Biochemist: How does a small helical binder cover a site where greasy side chains lie among both acids and arginines? That is the problem posed by NAD synthetase from Acetobacteraceae.

The target sequence is: MAKLHFNGHWKSEFTEDEILASEGFVYLITNTLTGEKYVGRKYVWSKRTQKVPNKIRKKHLRVESNWRSYSGSSKDLTSAIASNGKDNYAFEILSIHPTRSETNFAELQEQVDRRVLSALNDNGEYEYLNKNILGRYFRKR

The starting minibinder is: NDAEARERERMRELRMLARVLREHDRRGNVQALQFLYIILHHFAQQDISPRARRTARALMRGTLRAIRRNQ

Structural biologist: It has to suit both shape and charge. Every structure and outcome here is a computed prediction, untested by experiment. The binder has 71 residues, so any residue numbered above 100 is the target's. Each design modifies the best so far, the template.

Biochemist: How would you classify Arg10Glu: affinity-enhancing, affinity-reducing or neutral?

Structural biologist: Affinity-enhancing, by prediction, and it becomes the template. Arg10, in the binder's first helix, sits near the target's Arg136, positive against positive. Glu10 hardly touches that arginine, so the benefit probably comes from removing repulsion. Binder Glu9 loses its salt bridge to Arg136, which now packs against Phe43 and hydrogen-bonds to Gln46 through both backbone and side chain.

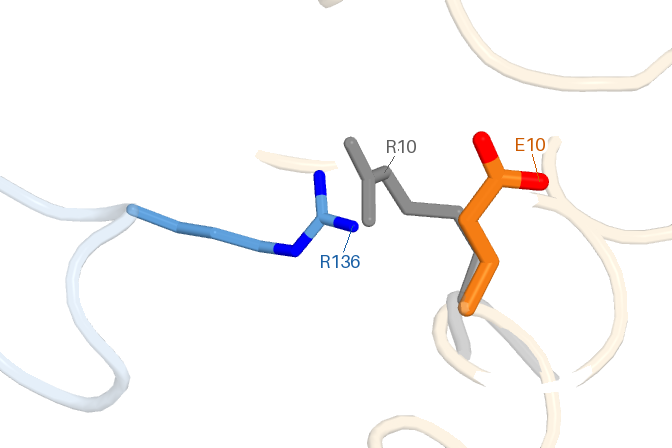
Arg10Glu beside target Arg136, with the old side chain gray, the new one orange and the target residue blue. In every panel, a dashed line is a polar contact in that particular model; the text follows the consensus of the predictions, so the two can differ.

Biochemist: Does combining Glu10Asp, Glu23Tyr and Ile39Ala damage binding?

Structural biologist: It does; predicted binding suffers badly, and no reliable bound arrangement emerges. In the template, Glu23 rests on target Gln109, and Ile39, in the second helix, on Tyr137. Alanine could leave a gap and tyrosine could crowd its neighbors, but their effects aren't separated.

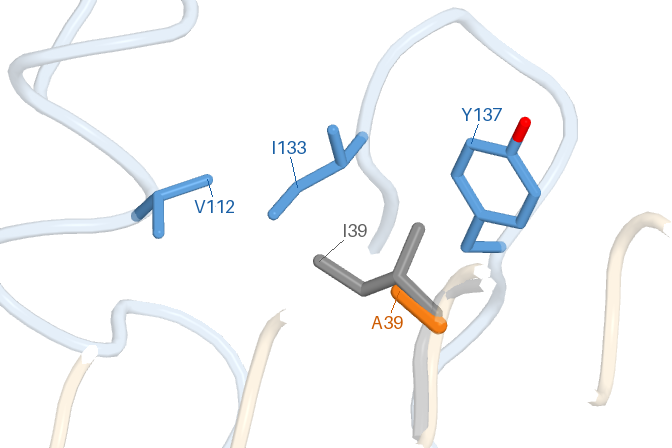
Ile39Ala overlaid on the template's pose, near target Val112, Ile133 and Tyr137.

Biochemist: If we swap in Phe43Thr, does the binder hold on any differently?

Structural biologist: Yes, its modelled hold is far weaker. Phe43, in the second helix, lies against Arg136 and Tyr137. Threonine still meets Tyr137 and even hydrogen-bonds to it, but the packing on Arg136 disappears, along with Gln46's hydrogen bonds. The broad ring may keep that arginine in position.

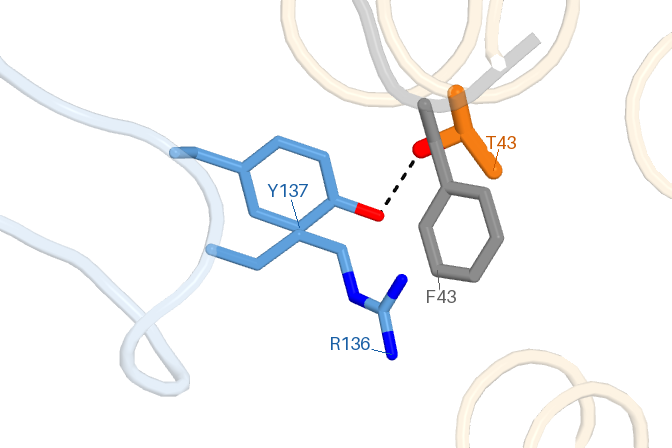
Phe43Thr with target Arg136 and Tyr137.

Biochemist: Where does Arg19Lys stand relative to the template?

Structural biologist: Far behind in predicted binding. Arg19, in the first helix, forms a salt bridge with Glu102 and leans on Phe105, whereas the lysine design can't be placed with confidence. Since the charge is unchanged, arginine's reach and flat guanidinium group probably matter.

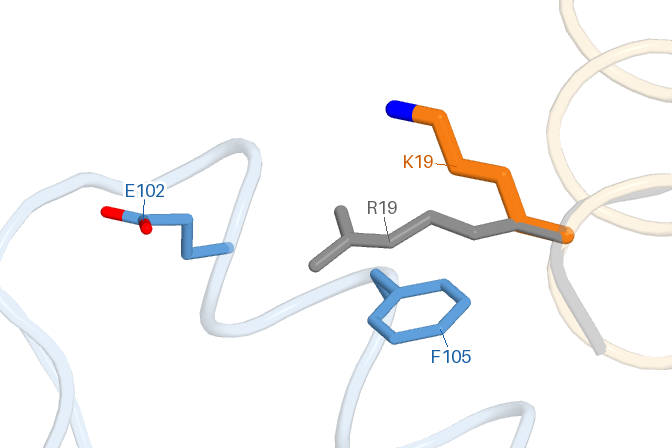
Arg19Lys with target Glu102 and Phe105.

Biochemist: How do you classify Leu17Phe with Val20Lys and Gln46Glu?

Structural biologist: Strongly affinity-reducing in the model, with no dependable pose. Leu17 normally contacts Leu108, Val20 nestles among Phe105, Leu108, Gln109 and Val112, and the loop residue Gln46 hydrogen-bonds to Arg136. Burying lysine's charge in that largely nonpolar patch looks costly, though the other mutations may contribute.

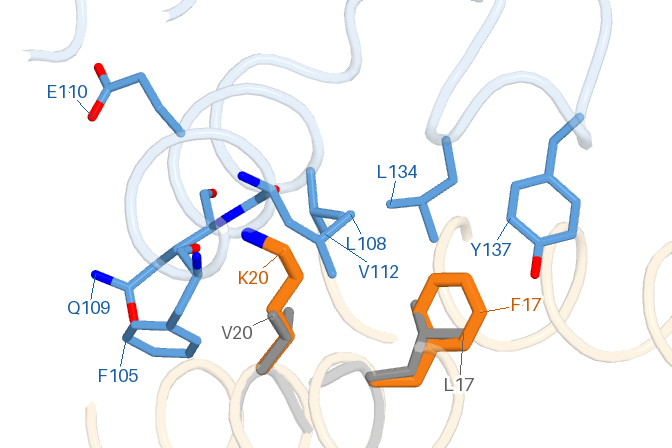
Val20Lys and Leu17Phe overlaid on the template's pose, near target Phe105, Leu108, Gln109 and Val112.

Biochemist: Is binding harmed by Asn29Lys, Leu36Lys and Phe43Leu together?

Structural biologist: It is, severely, according to the prediction, and the binder's placement becomes uncertain. The design replaces a loop asparagine that hydrogen-bonds to Asp113, puts a charge where leucine skims Val112, and removes the ring against Arg136 and Tyr137. Any of these could be responsible.

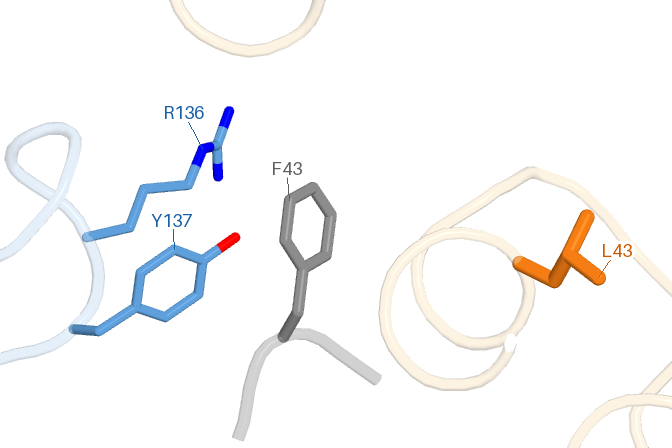
Phe43Leu overlaid on the template's pose, beside target Arg136 and Tyr137.

Biochemist: Does Glu10Asp alone change the binder's hold?

Structural biologist: Not really; it is computed to be about the same, so Glu10 stays. Aspartate makes a salt bridge with Arg136, which glutamate only brushes, yet brings no clear gain. That fits the idea that relieving repulsion is what counts. It also points to Glu23Tyr or Ile39Ala as the trouble in the earlier combination.

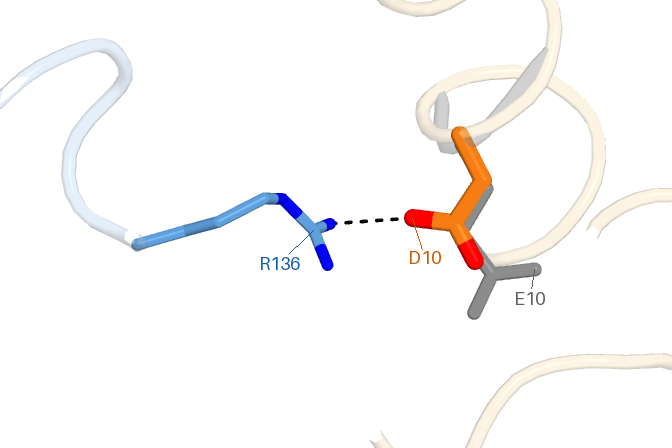
Glu10Asp with target Arg136.

Biochemist: How does Leu17Tyr compare with the template?

Structural biologist: Its expected binding falls far behind. Leu17 packs from the first helix onto Leu108, and with tyrosine there is no convincing complex. A larger ring with a polar tip may not fit this hydrophobic spot.

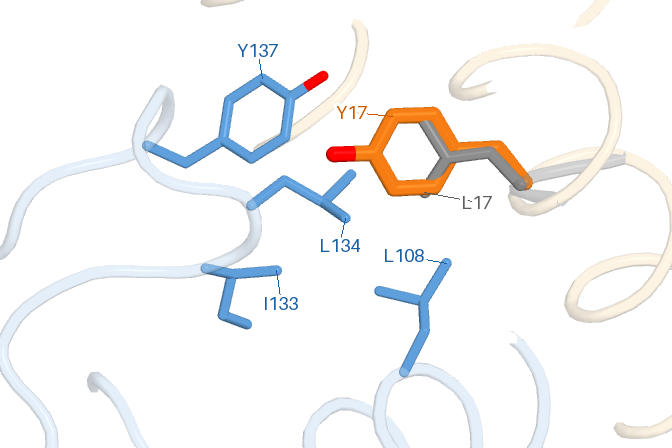
Leu17Tyr overlaid on the template's pose, near target Leu108, Ile133, Leu134 and Tyr137.

Biochemist: Which class fits Glu10Tyr, Arg27Gln and Ile48Lys together?

Structural biologist: Affinity-reducing, by a large predicted margin. Tyr10 packs against Arg136, but that arginine returns to binder Glu9 and loses Phe43's packing and Gln46's hydrogen bonds. Gln27 still grazes Gln109 but no longer Asp113, and Lys48 gives up a faint loop contact with Arg136. The pattern around Arg136 recalls the starting design, so losing the acid at position 10 is a plausible, unproven cause.

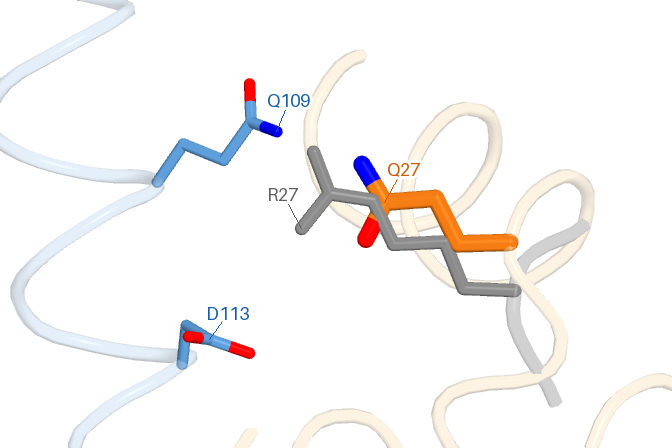
Arg27Gln with target Gln109 and Asp113.

Biochemist: Does Phe35Ile hurt binding?

Structural biologist: It does; modelled binding drops sharply, leaving no trustworthy pose. From the second helix, Phe35 spans Val112, Arg115, Leu117 and Ile133. Isoleucine is hydrophobic too, but is probably too short and branched to cover that surface.

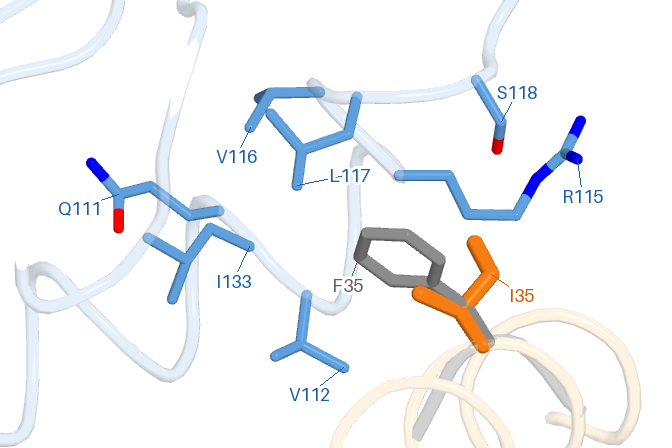
Phe35Ile overlaid on the template's pose, among target Val112, Arg115, Leu117 and Ile133.

Biochemist: With Glu13Gln, Phe35Tyr and Arg57Leu, is the hold any different?

Structural biologist: Yes, the binder is predicted to hold on better, and all three enter the template. Gln13, in the first helix, still packs against Leu134 and Arg136, but trades a salt bridge for hydrogen bonds to Arg136 and the Leu134 backbone. Tyr35 keeps a ring against Val112, Arg115 and Ile133, reaches Tyr137 and hydrogen-bonds to the Leu117 backbone, while binder Ala32 eases off Val112. Position 57, in the third helix, makes no lasting target contact either way. The new backbone bonds may explain the gain, but no single mutation can take the credit.

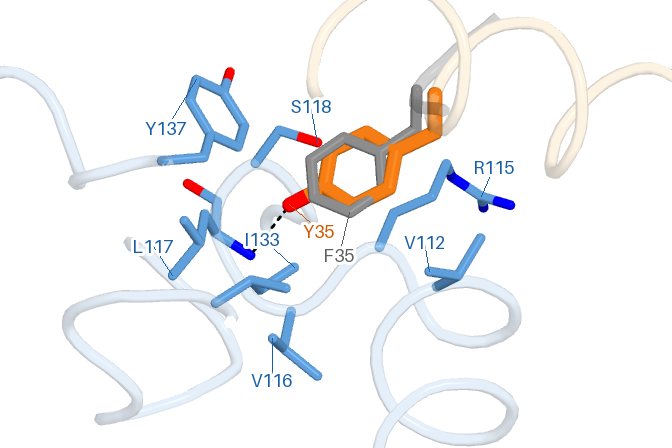
Phe35Tyr among target Val112, Arg115, Leu117, Ile133 and Tyr137.

Biochemist: Where does a design with Arg19Met, Ala32Leu and Phe43Leu stand against this template?

Structural biologist: Far behind in computed binding, with no settled placement. Methionine cannot reproduce Arg19's salt bridge to Glu102, Leu32 adds bulk where alanine just meets Val112 and Asp113, and Leu43 lacks the ring that lies on Arg136. Positions 19 and 43 are each sensitive alone, so several losses may add up.

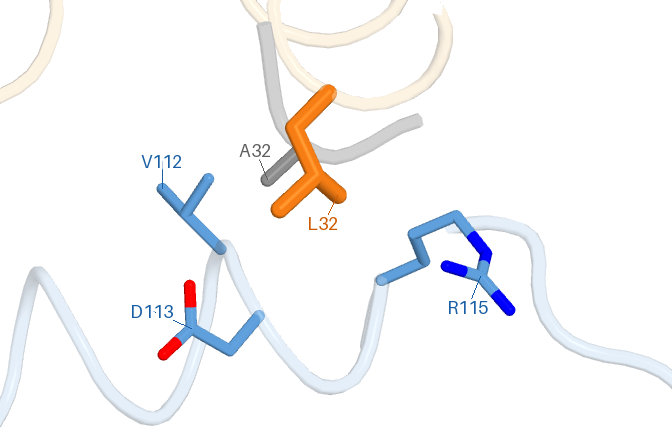
Ala32Leu with target Val112, Asp113 and Arg115.

Biochemist: Is Leu36Arg enhancing, reducing or neutral?

Structural biologist: It greatly reduces predicted affinity. Leu36, in the second helix, only lightly touches Val112, and the arginine design has no reliable pose, so contacts alone don't explain this. A long, charged side chain may disturb the nonpolar interface or the binder's own fold.

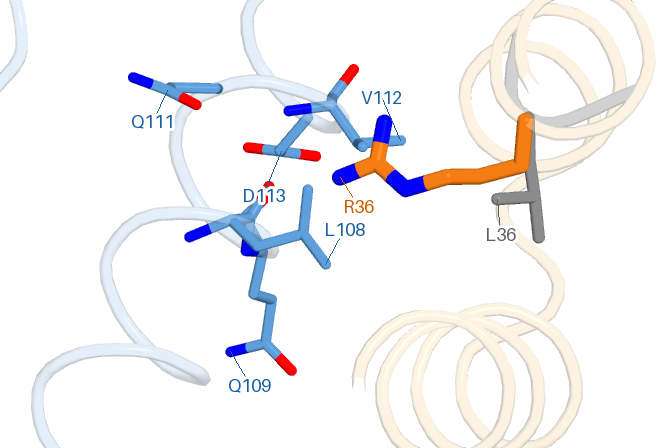
Leu36Arg overlaid on the template's pose, near target Leu108, Gln109 and Val112.

Biochemist: Would Ala32Glu damage binding?

Structural biologist: It would; expected binding suffers heavily, and no clear docking arrangement remains. Ala32, also in the second helix, sits just within reach of Val112 and Asp113. Glutamate probably needs more room and may be repelled by that aspartate.

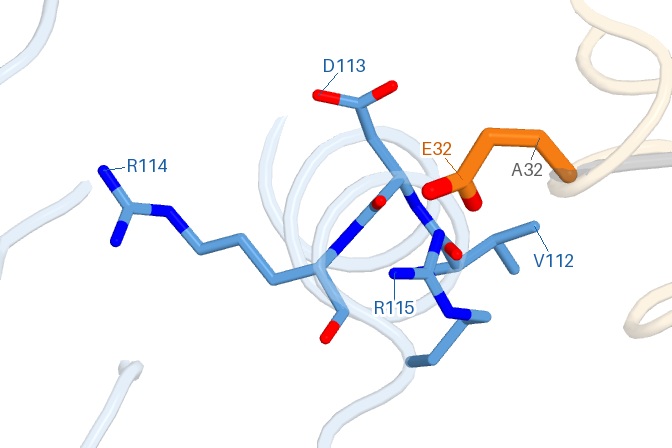
Ala32Glu overlaid on the template's pose, near target Val112, Asp113 and Arg115.

Biochemist: If we introduce Met16Phe, Glu23Lys and Tyr35Ser, does the grip change?

Structural biologist: Yes, it is far poorer in the model, which finds no credible complex. In the template, Met16 lies against Asn104 and Glu23 only grazes Gln109. Serine is too small to replace Tyr35's broad packing and is unlikely to reach the Leu117 backbone. That is my main suspect, although it isn't isolated.

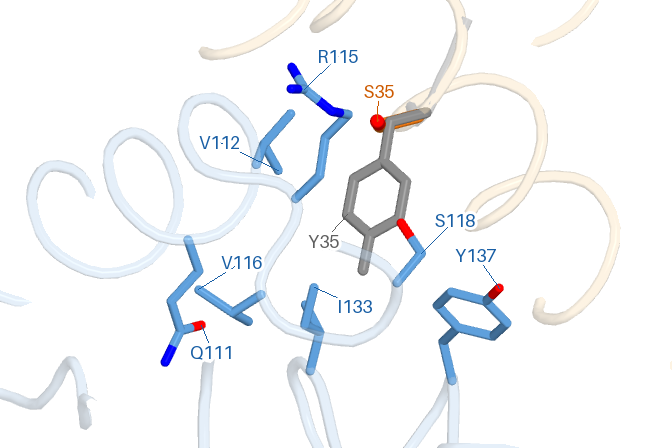
Tyr35Ser overlaid on the template's pose, among target Val112, Arg115, Ile133 and Tyr137.

Biochemist: Where does His24Ser stand relative to the template?

Structural biologist: Ahead in predicted binding, so it is kept. His24, in the first helix, packs against Asp113, whereas serine hydrogen-bonds to Gln109. Elsewhere Met16 gains contact with Leu108, while Tyr35 loses its packing on Tyr137 and Ile39 its packing on Ile133. The smaller polar side chain may let the helix settle differently.

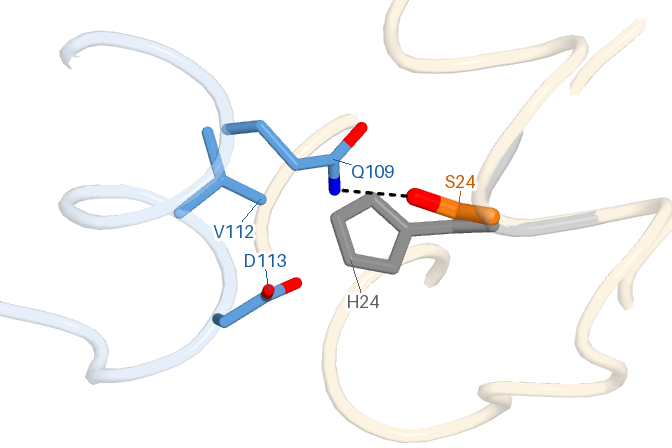
His24Ser with target Gln109, Val112 and Asp113.

Biochemist: Which design is best overall?

Structural biologist: The one carrying Arg10Glu, Glu13Gln, His24Ser, Phe35Tyr and Arg57Leu. It is predicted to bind far better than the start, with a confidently modelled interface.

Its sequence is: NDAEAREREEMRQLRMLARVLRESDRRGNVQALQYLYIILHHFAQQDISPRARRTALALMRGTLRAIRRNQ

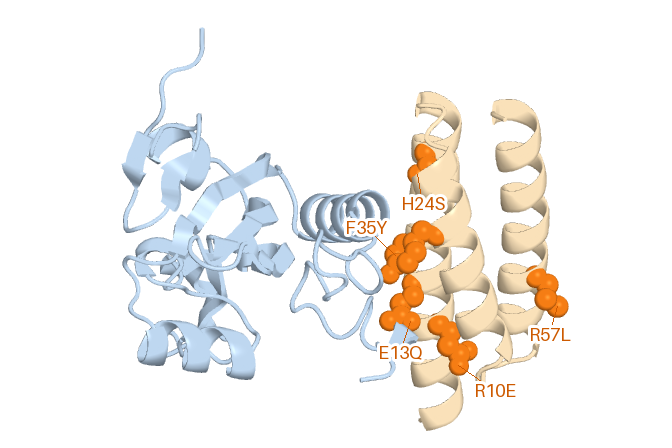
The final complex, with the target pale blue, the binder pale orange and side chains that differ from the start as orange spheres.

Biochemist: So what does this target want from a binder?

Structural biologist: The predictions favor a nonpolar center, with binder Met16, Leu17 and Val20 around target Leu108 and Ile39 against Tyr137. They favor aromatic rings at 35 and 43, with Tyr35 also bonding to the Leu117 backbone, and arginine at 19 for Glu102 and Phe105. Around target Arg136 they prefer an acid at 10, with Gln13 and Gln46 supplying hydrogen bonds, and near Gln109 a small polar residue at 24. They disfavor arginine at 10 or 36, glutamate at 32, tyrosine at 17 and even lysine at 19, as well as replacing either ring with a smaller side chain.